The starting design is a 93-residue minibinder whose three helices gather around a largely hydrophobic patch on a peptidase inhibitor family I36 protein from Saccharothrix. Every structure and outcome here is a computed prediction, untested by experiment.

Target sequence: MKAVRTALCAVFAVLALTASTASTAHASAAPEPTCAVLAPYDFECVFVGVVKGRVFLDPVAQRATTQVYLGHSLFGWQKVAEATWPRSRVQAATCGTAFNHTACLYTDFNWSERFVSLRATYDEREIGNWRFTW

Starting binder sequence: HRLSDEELRAEIRRNRPAIEAVEAEFEQVWLDMQAALGPRYDPNKEQPGEEPYRNMRNVRRLLERVERGEASEAEREEARRKYRLLREFIADQ

Co-folded model of the target and the binder:
Amino acid sequence: MKAVRTALCAVFAVLALTASTASTAHASAAPEPTCAVLAPYDFECVFVGVVKGRVFLDPVAQRATTQVYLGHSLFGWQKVAEATWPRSRVQAATCGTAFNHTACLYTDFNWSERFVSLRATYDEREIGNWRFTW
Amino acid sequence: HRLSDEELRAEIRRNRPAIEAVEAEFEQVWLDMQAALGPRYDPNKEQPGEEPYRNMRNVRRLLERVERGEASEAEREEARRKYRLLREFIADQ
């Protein structure tokens, strides 16, 4: 009998590689996420209580940092991905896994019009979107 | 179905190896995240993976108090809920 006990909880990789595109499940209407501007150029959304996205803008360096967290009612928040993007990056995907689930944050950056659109998926199902302006 | 106190204690005892395995794997994730940070490690911030490991450790400690008969009524009710969530998580593996 091999190591059945040790196979009960496969903990997923800490930092997932970004995907250039993710297969999107057919979207249905999702509830509005809980979003806030935490500080100048520091934006956060929590989508249905299970995915958290953060976006930090550095207007001097003209770079953006995206972070994705997965939540579990028993374990709290696990940061699962982080990436930094130059101003030239218009569309970016930041994805990671934890607690047997995969979350992606898709960001559309428009530096000239000073907005960023966020869209989150949970196991390839769209669970919300939001737009921040600065 | 709500477990009686005796059923809860028996379940915790029976599943102790699985409970400990979850905590050990979360600890390993936390250690792997620390290693991946390398020079970006910031001792003044909570590290990635630390919160899930801390929460799982606290769950294990609570379940041990229940198993030892050292838990208050409020703690046993909390343990009943958290044990159910933990079993669901393990089953979804």

The binder's Phe26 and Phe89 lie against the target's Phe75 and Phe99, while its Val59, Lys82, Leu85 and Leu86 surround the target's Leu74. On its second helix, Glu51 and Asn55 hydrogen-bond to the backbone of a target strand. Each design alters the parent sequence, meaning the best binder so far, and is judged against it.

The first design has tyrosine in place of Asn55, isoleucine in place of Leu86 and asparagine in place of Phe89. Asn55 bonds to the backbone of the target's Phe75, Leu86 touches its Leu74, and Phe89 meets its Phe75 and Phe99. Does the binder become less sticky?

Prediction: Yes, far less sticky, with no reliable placement on the target. Losing an aromatic ring and a backbone bond together may be responsible, though the replacements cannot be separated.

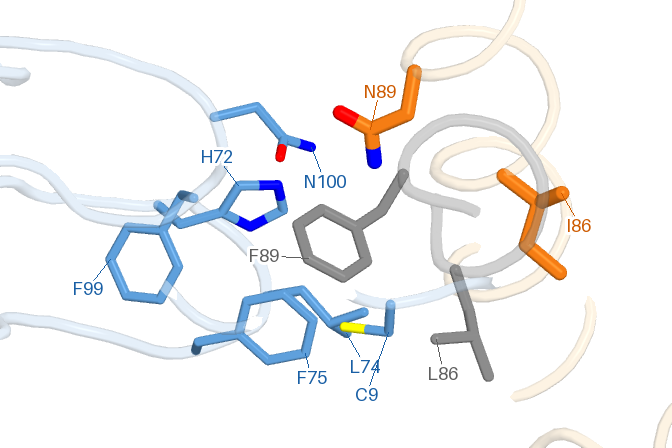
Asparagine for Phe89 and isoleucine for Leu86, overlaid on the parent's pose near target Leu74, Phe75 and Phe99, with old side chains gray, new ones orange and target residues blue. In every panel, a dashed line is a polar contact in that particular model; some don't hold up in repeat predictions, and the text doesn't count them.

Take arginine in place of Glu25, asparagine in place of Met33 and phenylalanine in place of Pro52. Glu25 grazes the target's Thr6, Met33 touches its Gln78, and Pro52 meets its Gln78 and Phe99. Is this an upgrade?

Prediction: Yes, an upgrade, and it becomes the parent sequence. The binder shifts, with Phe52 spanning the target's Phe75 through Gln78 as well as Phe99. Arg25 also reaches that Phe99, while Asn33 has no lasting contact. The binder's Asp92 and Gln93 gain hydrogen bonds to the target's His101 and Phe99 backbone, respectively. The broad ring plausibly helps, but the gain belongs to the set.

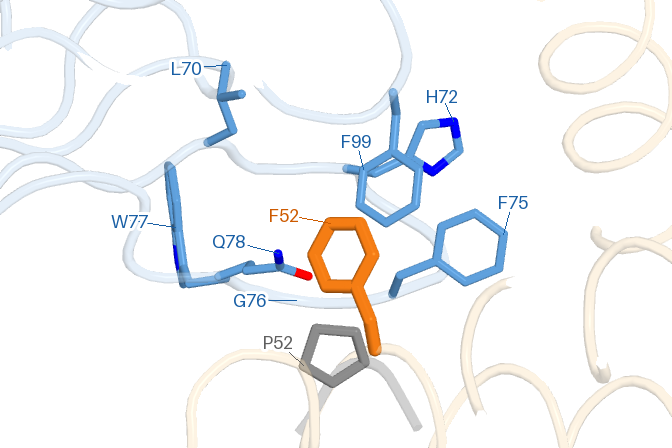
Phenylalanine for Pro52, with target Phe75, Trp77, Gln78 and Phe99.

Consider leucine in place of Arg25, tyrosine in place of Leu86 and histidine in place of Asp92. Arg25 rests on the target's Phe99, Leu86 now just brushes its Leu74 and Phe75, and Asp92 bonds to its His101. True or false: this makes a weaker binder.

Prediction: True, much weaker, and the binder's position becomes uncertain. Histidine may be a poorer partner for His101 than a carboxylate, or tyrosine may crowd the interface.

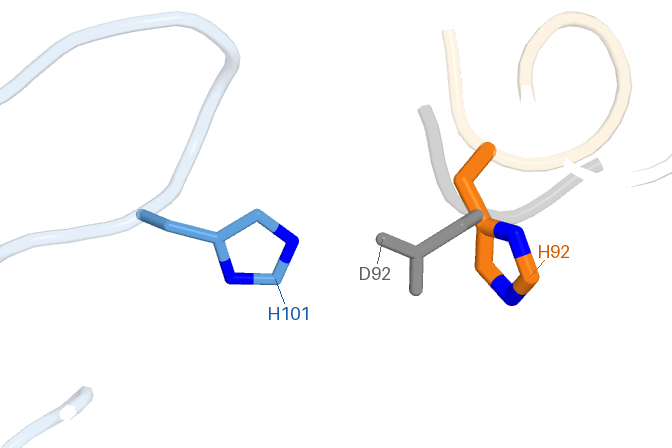
Histidine for Asp92, overlaid on the parent's pose beside target His101.

With asparagine in place of Gln47, a loop residue that makes no consistent target contact, does the binder become less sticky?

Prediction: No, it becomes stickier, and the replacement is carried forward. Asn47 also stays clear of the target, so the contacts do not explain the gain.

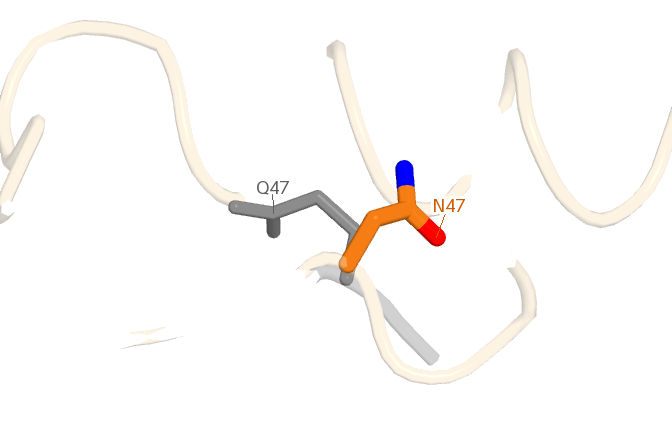
Asparagine for Gln47, with no target residue near enough to draw.

Glu51 lies against the target's Gly76 and bonds to its Trp77 backbone. Is methionine in place of Glu51 an upgrade?

Prediction: No, a steep downgrade, with no dependable binding arrangement. Methionine is similar in length but a poor hydrogen-bond acceptor, which suggests that the strand's backbone needs a polar partner.

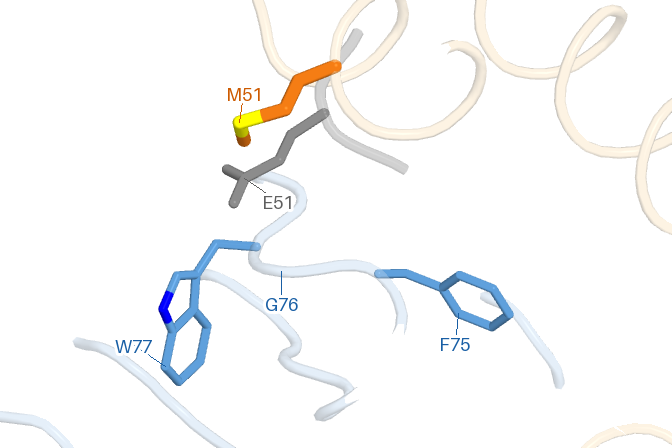
Methionine for Glu51, overlaid on the parent's pose near target Gly76 and Trp77.

Asn55 touches the target's Phe75 and bonds to its backbone. True or false: arginine in place of Asn55 weakens binding.

Prediction: False; binding barely shifts, and the parent sequence stays. Arg55 gives up the bond but lies along the target's Phe75 and Gly76, so added contact from its long side chain may compensate.

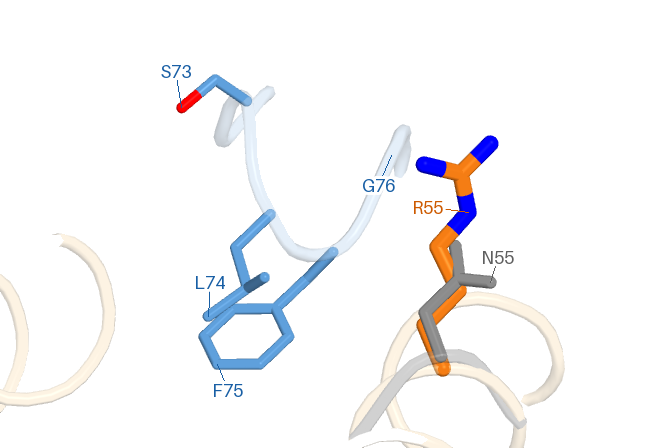
Arginine for Asn55, with target Leu74, Phe75 and Gly76.

The binder's last residue, Gln93, rests on the target's Phe99 and bonds to that residue's backbone, while its own backbone bonds to the target's Asn100. With arginine in place of Gln93, is the binder less sticky?

Prediction: Yes, far less sticky. Only the Asn100 bond survives. Arginine is longer and cannot accept hydrogen bonds with its side chain, so it probably fits poorly where the amide sat.

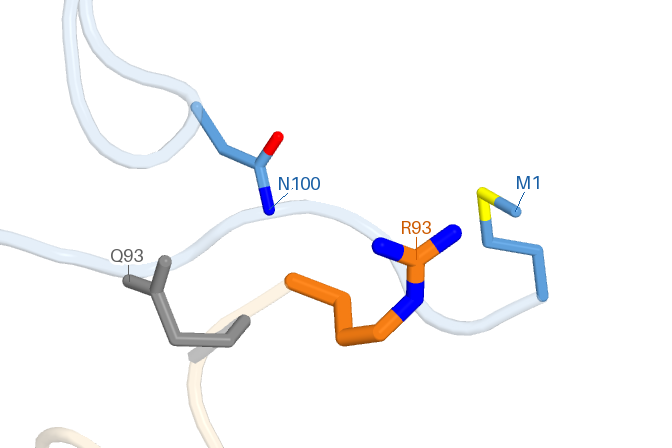
Arginine for Gln93 near target Asn100, with the old binder overlaid on the new pose.

Phe52 covers the target's strand from Phe75 to Gln78 and reaches its Phe99. Is glutamate in place of Phe52 an upgrade?

Prediction: No, a large downgrade, and no convincing complex forms. The likely cost is trading a broad nonpolar ring for a charge that prefers water.

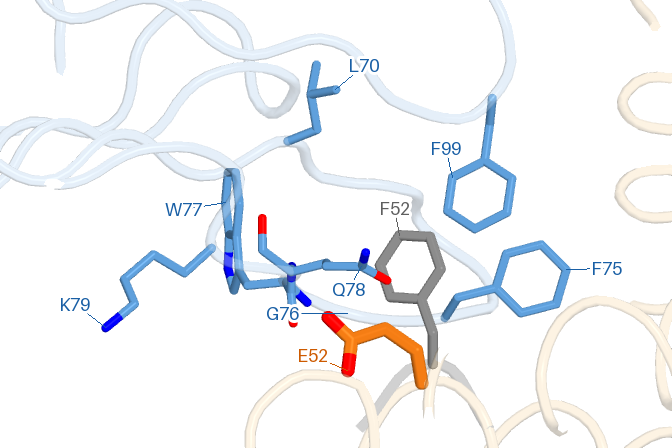
Glutamate for Phe52, overlaid on the parent's pose near target Phe75, Trp77 and Phe99.

Take arginine in place of Asn55, alanine in place of Arg76 and tyrosine in place of Phe89. Asn55 bonds to the target's Phe75 backbone, the binder's Arg76 has no regular target contact, and Phe89 meets the target's His72, Phe75 and Phe99. True or false: binding weakens.

Prediction: True, it weakens greatly. Arg55 touches Phe75 without the bond, Ala76 stays off the target, and Tyr89 keeps His72 and Phe75 but loses Phe99. Since Arg55 alone is neutral, suspicion falls on tyrosine's added hydroxyl, though Ala76 or the combination could matter.

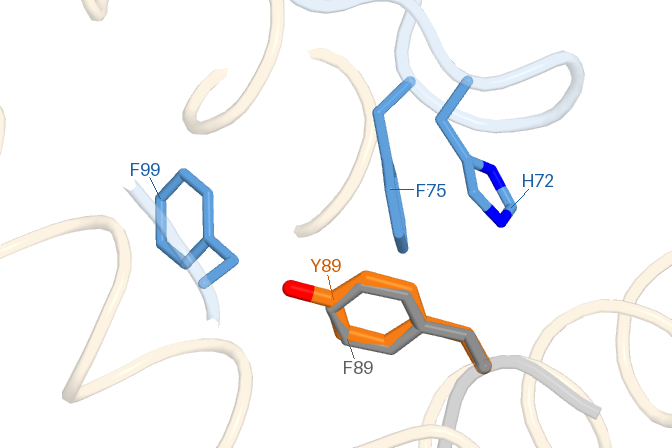
Tyrosine for Phe89, with target His72, Phe75 and Phe99.

Consider leucine in place of Val29, proline in place of Phe52 and methionine in place of Arg87. Val29 touches the target's Phe99, Phe52 spans that ring and the strand, and Arg87 makes no sustained contact. Does the binder become less sticky?

Prediction: Yes, less sticky. Pro52 reaches only the target's Trp77 and Gln78, Leu29 skims Gln78, and Met87 stays away. The binder's Glu51 gains contact with Trp77, but Arg25 leaves Phe99, and the Asp92 and Gln93 side-chain bonds disappear. This largely reverses the gains that arrived with Phe52, hinting that its ring helps position the binder.

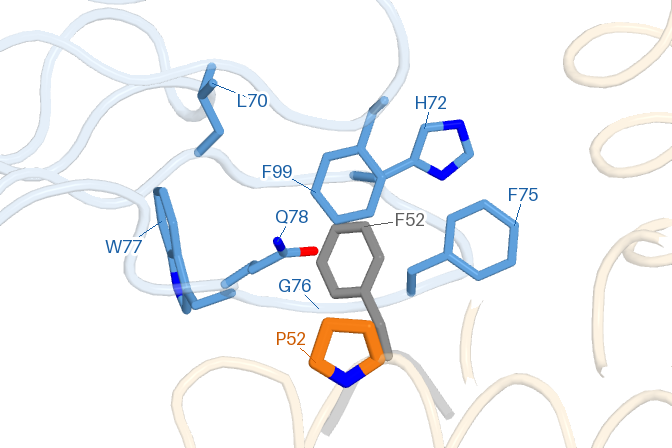
Proline for Phe52, with target Phe75, Trp77, Gln78 and Phe99.

This design has glutamine in place of Gly49, threonine in place of Phe52 and glutamate in place of Phe89. Gly49 grazes the target's Gln78, and both rings touch its Phe75 and Phe99. Is it an upgrade?

Prediction: No, a severe downgrade. Gln49 reaches the target's Lys79 and Thr52 bonds to its Gln78, but the binder shifts, losing the Glu51 hold on the strand and the Arg25 contact with Phe99. Glu89 puts a charge against the target's Phe75 and Phe99. New polar contacts apparently cannot repay the loss of both rings.

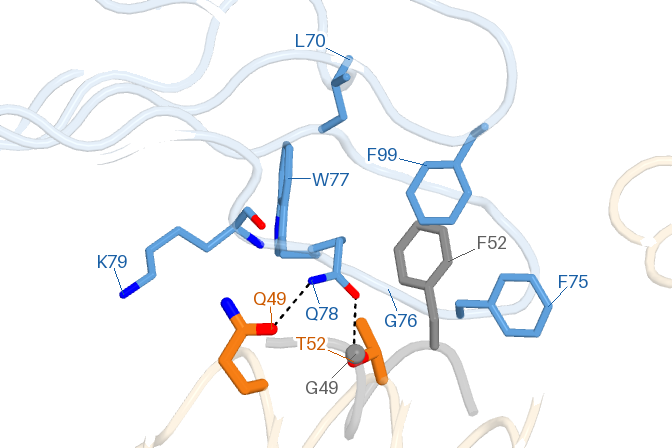
Threonine for Phe52 and glutamine for Gly49, with target Phe75, Gln78 and Lys79.

Gln93 touches the target's Phe99 and bonds to both Phe99 and Asn100. True or false: leucine in place of Gln93 makes a weaker binder.

Prediction: True, it becomes weaker. Leu93 still rests on Phe99 but forms neither bond. The loss is smaller than with arginine, suggesting that nonpolar contact supplies part of glutamine's value and hydrogen bonding the rest.

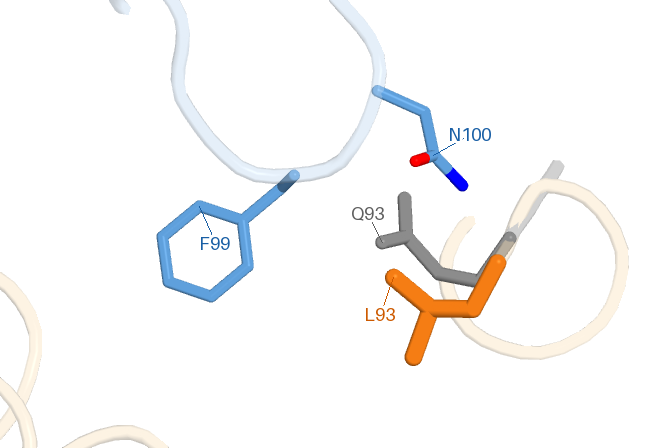
Leucine for Gln93, with target Phe99 and Asn100.

Take alanine in place of Phe26, lysine in place of Asn55 and tyrosine in place of Phe89. Both rings meet the target's Phe75 and Phe99, and Asn55 bonds to its Phe75 backbone. Is the binder less sticky?

Prediction: Yes, far less sticky, with no trustworthy placement. Alanine probably leaves a hollow in the aromatic cluster, although the other replacements may contribute.

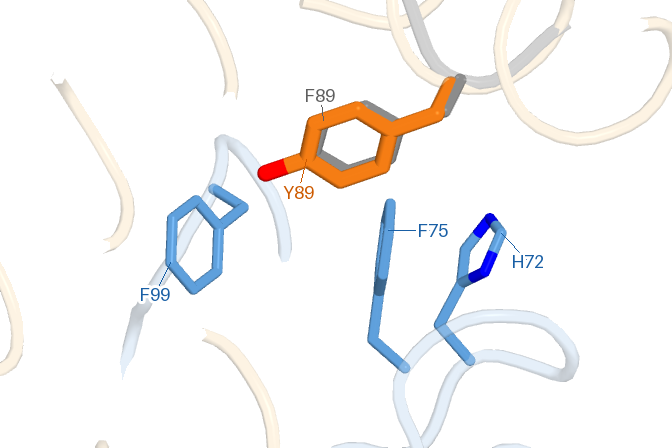
Tyrosine for Phe89, overlaid on the parent's pose near target His72, Phe75 and Phe99.

Lys82 lies against the target's Leu74. Is glutamate in place of Lys82 an upgrade?

Prediction: No, a major downgrade, leaving the binding arrangement unresolved. Lysine's hydrocarbon stem can cover a leucine, whereas the shorter glutamate may bring its charge too close. Reversing the charge could also disturb the binder itself.

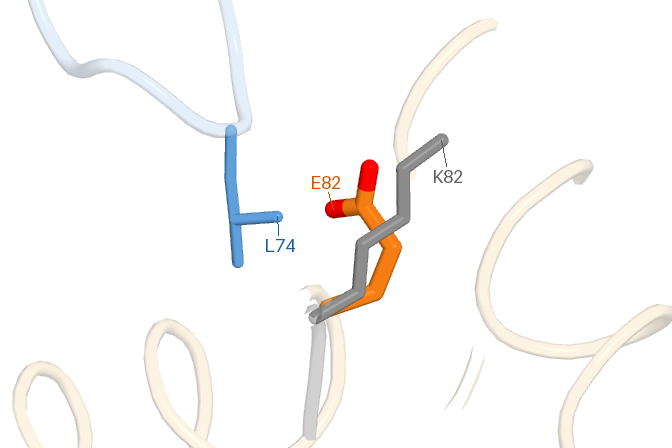
Glutamate for Lys82, overlaid on the parent's pose beside target Leu74.

Consider alanine in place of Phe26, asparagine in place of Glu51 and serine in place of Gln93. Phe26 touches the target's Phe75 and Phe99, Glu51 bonds to its Trp77 backbone, and Gln93 bonds to its Phe99 and Asn100. True or false: binding weakens.

Prediction: True, and by a lot. Asn51 preserves the Trp77 bond, but Ala26 loses contact and Ser93 only brushes Asn100. The binder shifts, drawing Arg25 off Phe99 and Phe52 off Gly76 and Trp77. These shorter side chains seem unable to fill the interface.

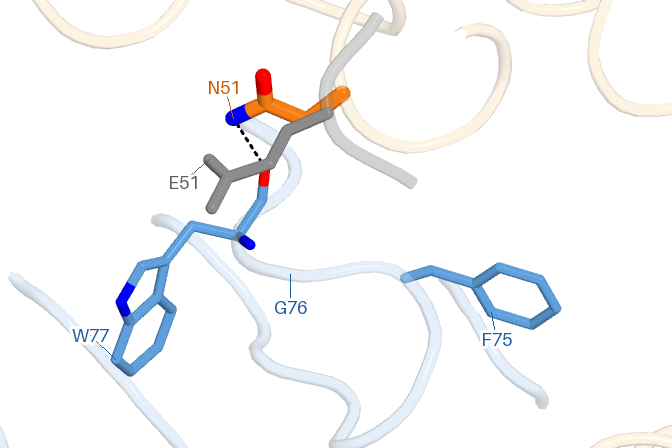
Asparagine for Glu51, with target Phe75, Gly76 and Trp77.

Val29 rests on the target's Phe99. With asparagine in place of Val29, does the binder become less sticky?

Prediction: No, it becomes stickier, and this is the new parent sequence. Asn29 keeps the Phe99 contact and adds a hydrogen bond to the target's Gln78, which apparently outweighs the loss of the bond between the binder's Gln93 and the target's Asn100.

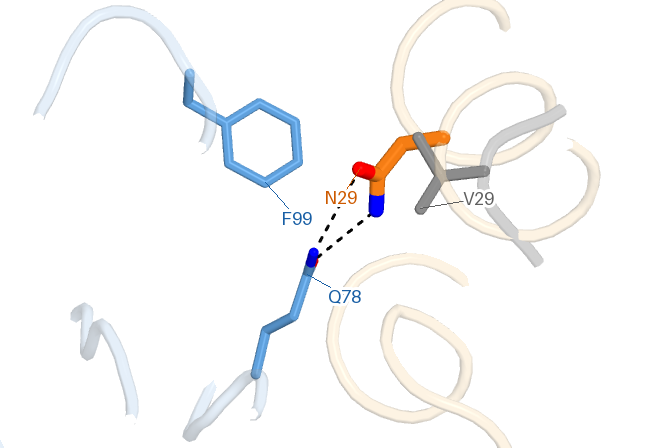
Asparagine for Val29, with target Gln78 and Phe99.

Take isoleucine in place of Asn29, glycine in place of Pro48 and valine in place of Glu51. Asn29 bonds to the target's Gln78, Pro48 skims its Gln78 and Lys79, and Glu51 bonds to its Trp77 backbone. Is this an upgrade?

Prediction: No, a sharp downgrade. Ile29 keeps only Phe99, Gly48 loses touch, and Val51 just grazes Phe75 and Gly76. Removing both hydrogen bonds is the likely cause, and glycine may also loosen the loop.

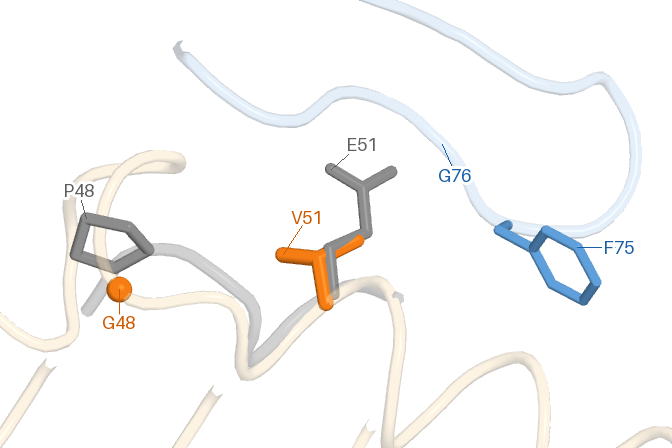
Valine for Glu51 and glycine for Pro48 near target Phe75 and Gly76, with the old binder overlaid on the new pose.

The best design overall carries Arg25, Asn29, Asn33, Asn47 and Phe52. It is predicted to bind far better than the starting design, with a confidently modelled interface.

Final binder sequence: HRLSDEELRAEIRRNRPAIEAVEARFEQNWLDNQAALGPRYDPNKENPGEEFYRNMRNVRRLLERVERGEASEAEREEARRKYRLLREFIADQ

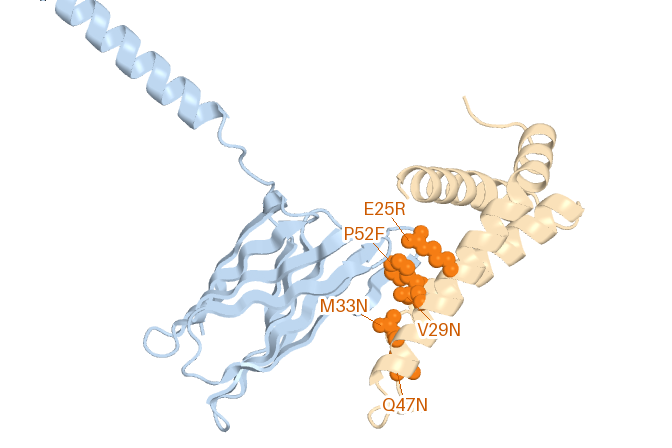
The final complex, with the target pale blue, the binder pale orange and side chains that differ from the start as orange spheres.

The predictions favor a binder that surrounds the target's Phe75 and Phe99 with phenylalanines at 26, 52 and 89, with Arg25 alongside, though only position 52 is varied alone. They favor covering the target's Leu74 with hydrocarbon from Val59, Leu85 and the stem of Lys82. Around this core, they favor polar groups of suitable reach: Glu51 for the target's Trp77 backbone, Asn29 for its Gln78, Gln93 for its Phe99 backbone and, less certainly, Asp92 for its His101. Position 55 accepts asparagine or arginine, and Asn47 helps for reasons the contacts do not reveal. The predictions argue against glutamate at 52 or 82, nonpolar residues at 51, arginine or leucine at 93, and combinations that shrink the aromatic rings or make them polar.